Client: The target is a bacterial DM2 domain-containing protein.

Target sequence: MAETKKKTDGLNRPVQPSPELGAVVGTKPLTRAEVVSAMWAYIKKNSLQDPANKRDILADAKLAKVFGKDKVTMFEMNKLISPHLKPVG

Starting minibinder: SEKEERIAAILERLDGILQNIFEGIGEEVFDILEEHLGGQPELIFDIWHDFAKAEAKIIDRILARVEEILRQ

In silico complex, binder last:
């Protein structure tokens, strides 16, 4: 168990969120998967899914600063978040 | 160093390619899920959350392995 399962933990490569992304996911370094989970939790908590088009997220003021636009698809979120992440060290 | 800058440029390009590939795959996956599970939007959202996490893990692992190889 302590073997390859945890070693695949190149997953422990923390990234530093930008100030804009940090307002949503927190300012501490975290993994890319944790960023995704935090984004999902924020979107769900704030009911940001467009009820008229379920594939779309309606950005609030904080997310708009991250995405650069007011409406994004769920499929492009990771691409739009990537520039807001810097590898730690 | 020039080597570190070259490695970063390669990884950045690879990241962009992988992100575009996963965006396209996601669109097709969602279309299938919507067609068959459209009456269960919370389930679709949960599946998508898992997909997005898996994507992030896969991309990070590929980039880490490529970086390791490029450094030695």
């Amino acid at each position: 168990m302590a073997e390859t399962k945890k070693k695949t933990d190149g997953l422990n490569r923390p990234v530093q969120p930008s100030p804009e992304l940090g307002a949503v996911v927190g300012t501490k370094p975290l993994t890319r998967a944790e960023v995704v989970s935090a984004m999902w939790a924020y979107i769900k908590k704030n009911s940001l899914q467009d009820p008229a088009n379920k594939r779309d997220i309606l950005a609030d003021a904080k997310l708009a600063k991250v995405f650069g636009k007011d409406k994004v698809t769920m499929f492009e979120m990771n691409k739009l978040i990537s520039p807001h992440l810097k590898p730690v060290g | 160093s020039e080597k570190e800058e070259r490695i970063a440029a390669i990884l950045e390009r690879l990241d962009g390619i992988l992100q575009n590939i996963f965006e396209g795959i996601g669109e097709e996956v969602f279309d299938i899920l919507e067609e068959h599970l459209g009456g269960q939007p919370e389930l679709i959202f949960d599946i998508w959350h898992d997909f997005a996490k898996a994507e992030a893990k896969i991309i990070d692992r590929i980039l880490a392995r490529v970086e390791e190889i490029l450094r030695q």

Consultant: All structures and binding changes here are computed predictions, not measurements.

Client: In the binder's first helix, Gln19 rests against target Lys79. Does Gln19 to Glu damage the interface?

Consultant: No, binding likely holds. Glu19 keeps that contact, forms a salt bridge with target Arg32 and hydrogen-bonds to target Ser82. The cost of stripping water from the charge may offset these gains.

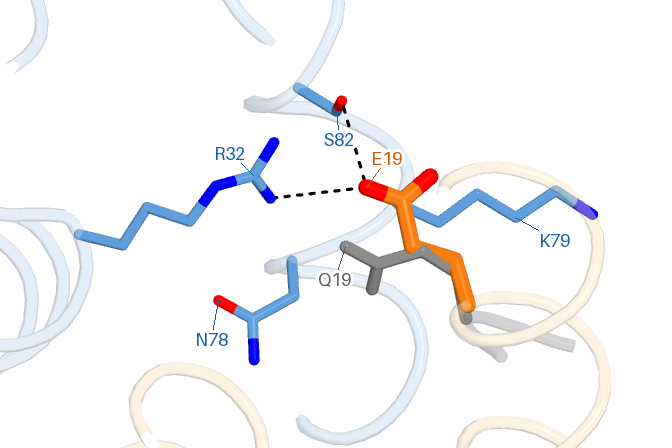
Gln19 to Glu near target Arg32, Lys79 and Ser82, with the old side chain gray, the new one orange and target residues blue. Only one of the repeated predictions is pictured each time, with dashes for its possible hydrogen bonds; only those that persist from model to model count as bonds in the text.

Client: Arg61, in the binder's second helix, has no stable target partner. Would Arg61 to Leu improve our hit?

Consultant: No, the predicted change is lateral. Leucine only grazes target Leu11, probably burying too little surface to matter.

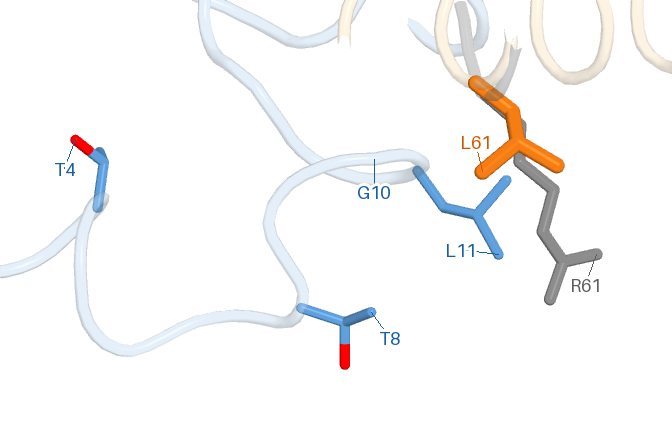
Arg61 to Leu near target Gly10 and Leu11.

Client: Characterise Asp31 to Ser, which removes a first-helix salt bridge to target Arg55.

Consultant: Predicted binding is unchanged. Serine finds no lasting contact, suggesting that this bridge is dispensable.

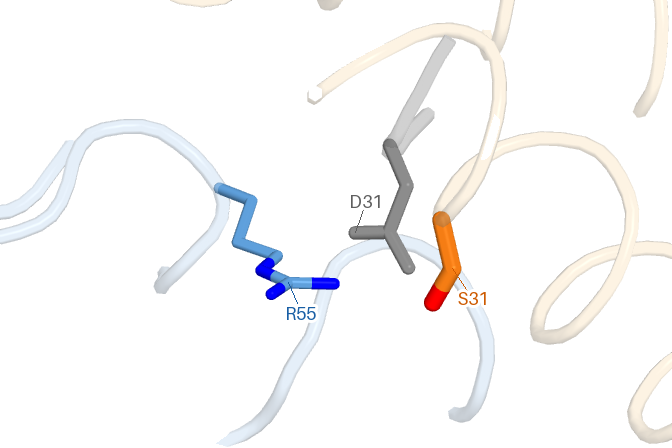
Asp31 to Ser beside target Arg55.

Client: The binder's first-helix Asn20 just brushes target Lys79. Should we expect improvement from Asn20 to Asp?

Consultant: No, expect no meaningful change. Aspartate forms a salt bridge with that lysine, perhaps adding little because binder Glu23 already pairs with it.

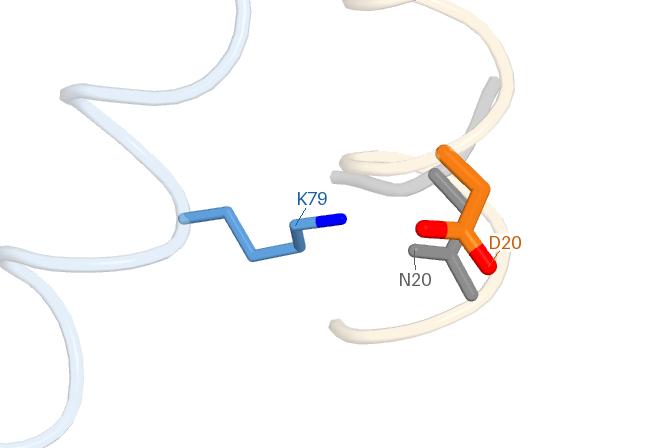
Asn20 to Asp beside target Lys79.

Client: Back at the binder's unpartnered Arg61, does Arg61 to Gln harm the interface?

Consultant: No, binding is expected to hold. Like leucine, glutamine scarcely reaches target Leu11, so this position seems peripheral.

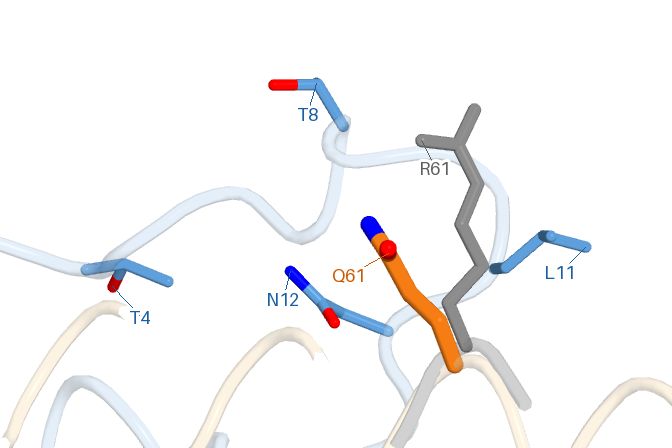
Arg61 to Gln near target Leu11 and Asn12.

Client: The binder's second-helix Phe45 lies against target Trp40, Gln49 and Met74. Would Phe45 to Val be an upgrade?

Consultant: No, it is modelled as a sideways move. Of those partners, valine keeps only Trp40, and that smaller hydrophobic contact apparently suffices.

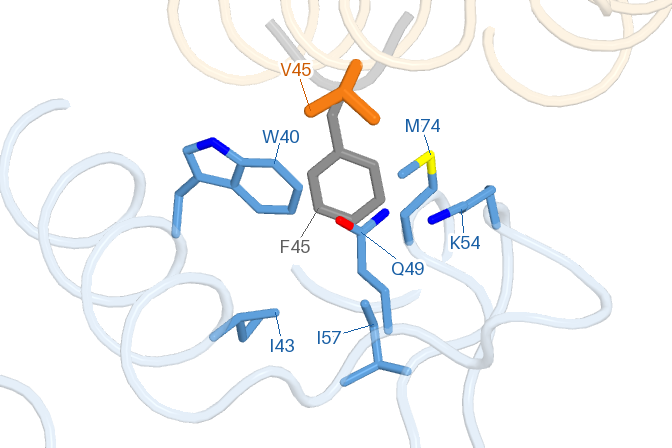
Phe45 to Val near target Trp40, Gln49 and Met74.

Client: Late in the second helix, binder Glu67 pairs with target Arg13. What is the outcome of Glu67 to Asp?

Consultant: Computed binding stays level. The shorter acid still makes the salt bridge, which probably explains the tolerance.

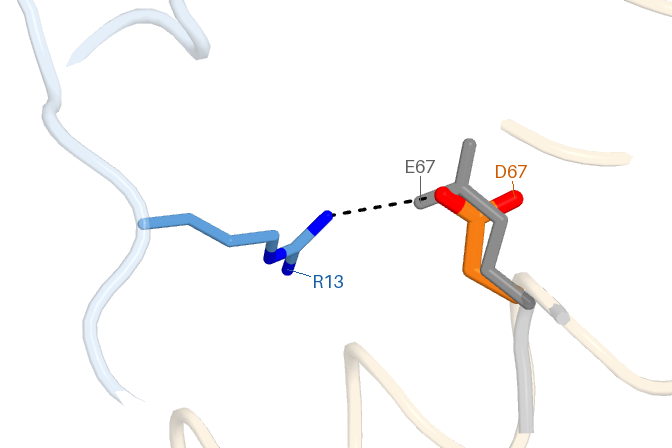
Glu67 to Asp beside target Arg13.

Client: The binder's second-helix Asp46 forms a salt bridge with target Lys44. If we introduce Asp46 to Gln, should the binder improve?

Consultant: No, expect about the same binding. Glutamine loses the bridge and skims target Trp40, while binder Glu42 pairs with the lysine instead, possibly compensating.

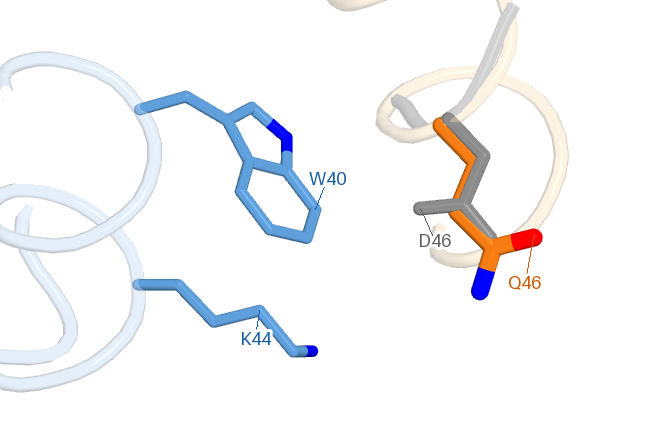
Asp46 to Gln near target Trp40 and Lys44.

Client: In the first helix, binder Glu27 leans on target Phe75. Does Glu27 to Gln damage the interface?

Consultant: No, predicted binding holds. Glutamine meets the same ring, so the charge appears unnecessary. The starting sequence remains the best design so far.

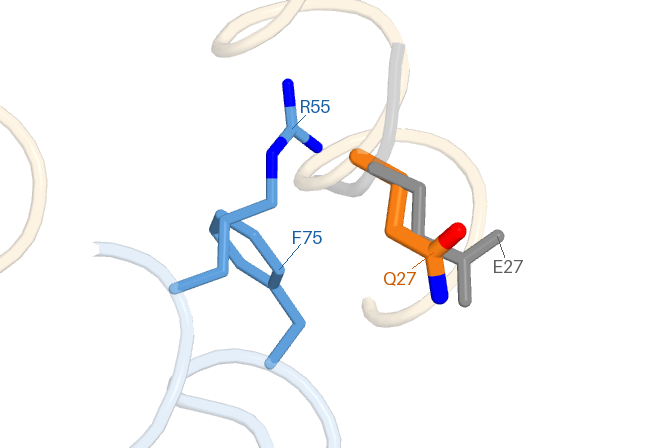
Glu27 to Gln near target Arg55 and Phe75.

Client: The binder's first-helix Asp15 hydrogen-bonds to target Ser82. Would switching to the Asp15 to Arg mutant improve our hit?

Consultant: Yes, an improvement is predicted, and this becomes the best design so far. Arg15 trades that bond for contact with target Arg32, despite their like charges. Arginines can stack their flat ends, which might help, but contacts also shift elsewhere and none clearly explains the gain.

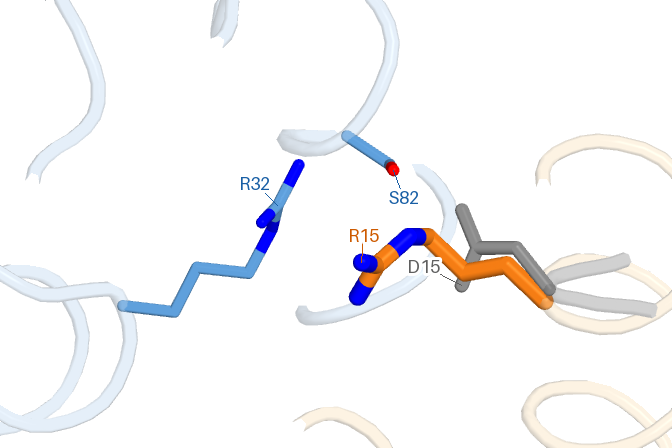
Asp15 to Arg near target Arg32 and Ser82.

Client: With binder Arg15 carried forward, characterise Asp46 to Asn, at the acid paired with target Lys44.

Consultant: Modelled binding is unchanged. Asparagine has no persistent target contact, again suggesting that this salt bridge contributes little.

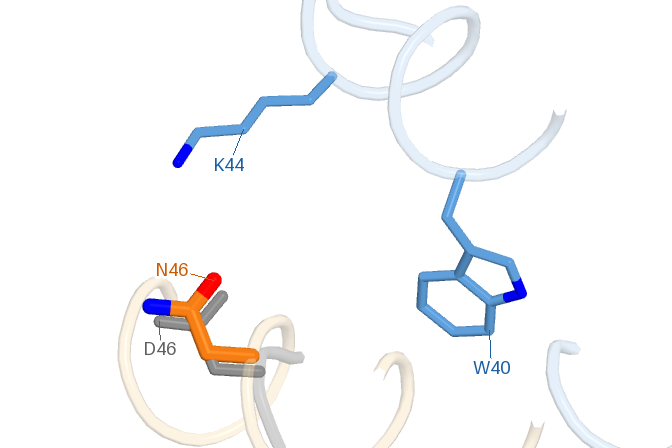
Asp46 to Asn near target Trp40 and Lys44.

Client: The binder's second-helix Lys53 sits against Val36 on a target helix. Should we expect a gain from Lys53 to Val?

Consultant: Yes, improvement is expected, so Val53 joins Arg15 in the best design so far. Valine settles against target Ser37, which binder His49 stops pressing on. A compact side chain may fit this helical surface better than a long, flexible, charged one.

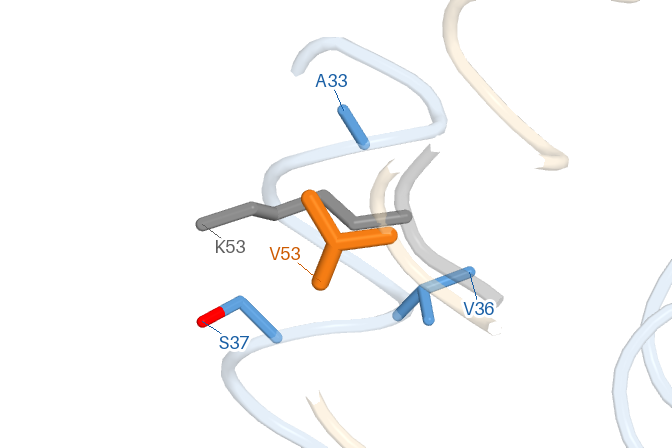
Lys53 to Val near target Ala33, Val36 and Ser37.

Client: Gly39, in the loop between the binder's helices, has no regular target contact. Does Gly39 to Trp hurt the interface?

Consultant: Yes, binding is predicted to suffer. Tryptophan hardly reaches target Lys54. The loop may need glycine's backbone freedom, and the large ring seems to offer little in return.

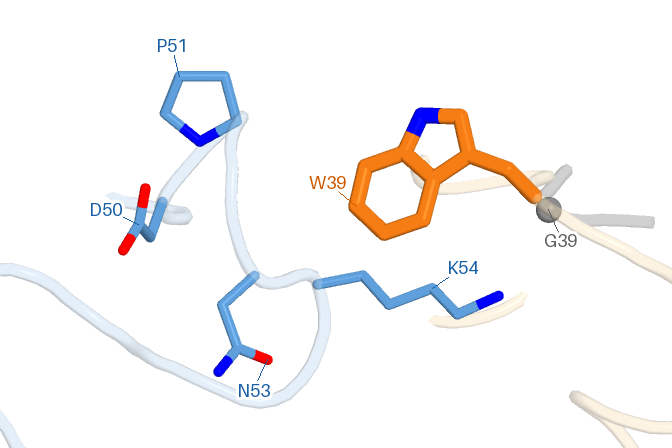
Gly39 to Trp near target Pro51, Asn53 and Lys54.

Client: Binder Val53 now contacts target Ser37. Would the Val53 to Gly mutant beat the best design so far?

Consultant: No, it is a large predicted setback. Glycine makes only faint contact with target Ala33 and Val36, and binder Gln19 loses its hydrogen bond to target Ser82. Removing the side chain probably sacrifices packing and loosens the helix.

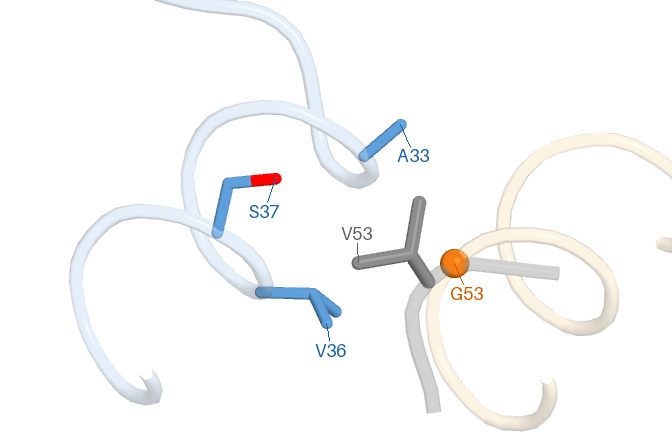
Val53 to Gly near target Ala33, Val36 and Ser37.

Client: The binder's first-helix Glu23 touches target Phe75 and the like-charged Glu76, and forms a salt bridge with target Lys79. Characterise Glu23 to Phe.

Consultant: Predicted binding is severely impaired. The ring contacts target Phe75 and Lys79 but cannot make the salt bridge, a plausible cause of the drop. Binder Ala52 also loses its backbone hydrogen bond to target Asn78.

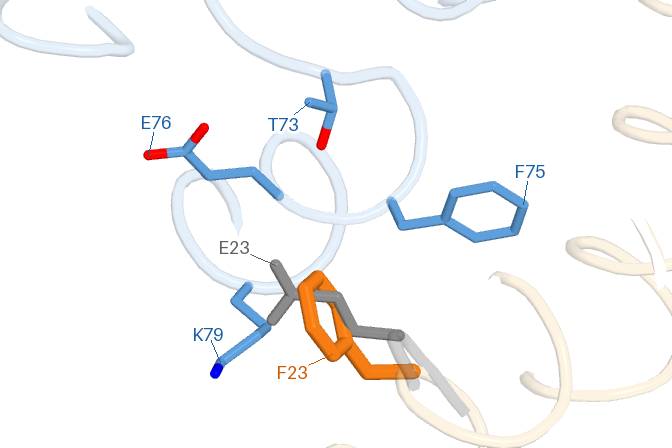
Glu23 to Phe near target Phe75, Glu76 and Lys79.

Client: If we introduce Glu23 to Tyr at that same bridging position, should the binder improve?

Consultant: No, expect a steep decline. Tyrosine lies against target Phe75 and Glu76, with no bridge to Lys79. Both aromatic mutants point to a need for the acid, although their bulk could also be responsible.

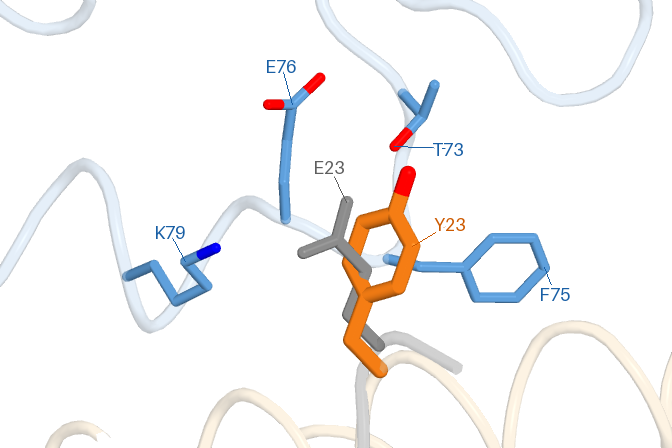
Glu23 to Tyr near target Phe75, Glu76 and Lys79.

Client: The binder's second-helix Asp60 nestles against target Arg32 in a salt bridge. Does Asp60 to Ser damage the interface?

Consultant: No, binding is predicted to hold. Serine makes only glancing contact with target Asp9, Gly10, Leu11 and Arg32, so this bridge also looks optional. The best design so far keeps its aspartate.

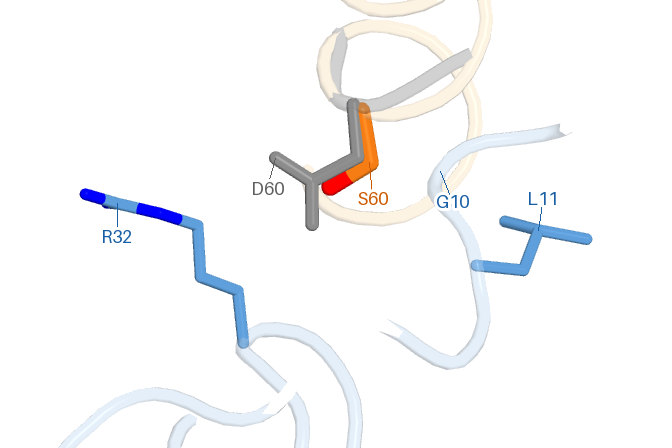
Asp60 to Ser near target Gly10, Leu11 and Arg32.

Client: The binder's second-helix Trp48 presses against target Trp40, Met74 and Phe75. Would swapping in the Trp48 to Met mutant improve our hit?

Consultant: Yes, a large improvement is predicted, and the mutation is kept. Methionine meets the same partners, and its flexible chain may fit this hydrophobic patch better than a rigid ring. That could let the binder seat more closely: its Glu34 gains a salt bridge and its Gly38 a backbone hydrogen bond, both to target Lys54, while its Gln19 hydrogen-bonds to the backbone of target Asn78.

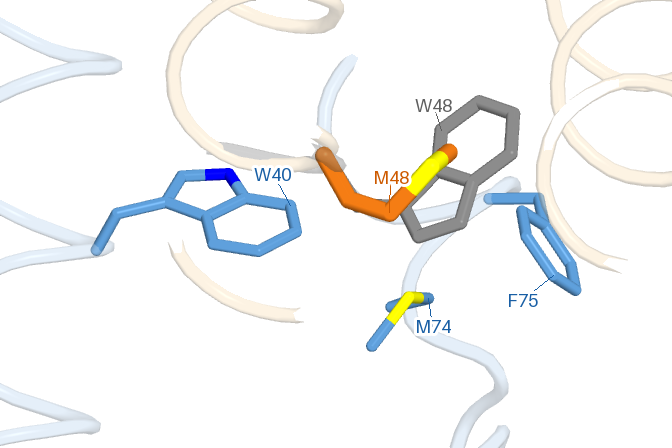
Trp48 to Met near target Trp40, Met74 and Phe75.

Client: Which design is best overall?

Consultant: The one combining Asp15 to Arg, Lys53 to Val and Trp48 to Met. Its predicted binding is far better than the starting design's, and its interface is modelled with confidence.

Final sequence: SEKEERIAAILERLRGILQNIFEGIGEEVFDILEEHLGGQPELIFDIMHDFAVAEAKIIDRILARVEEILRQ

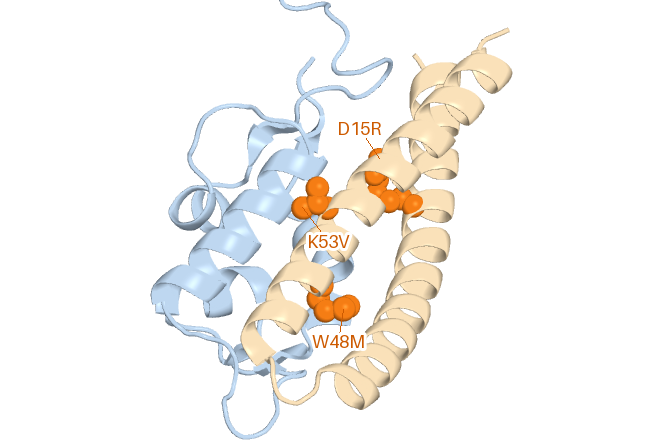
The final complex, with the target pale blue, the binder pale orange and side chains that differ from the start as orange spheres.

Client: What does this target want from a binder?

Consultant: The predictions favor flexible, hydrophobic methionine at binder position 48, against target Trp40, Met74 and Phe75, and glutamate at binder position 23, paired with target Lys79. They also prefer compact valine at binder position 53, against target Ser37, and arginine at binder position 15, though the reason for that is unclear.

Salt bridges appear unequal in value. Those from binder positions 31, 46 and 60 can each go with little predicted effect, and new ones from positions 19 or 20 bring no clear gain. On the binder, the predictions argue against aromatic rings at position 23, glycine at helical position 53 and tryptophan in place of the loop's Gly39.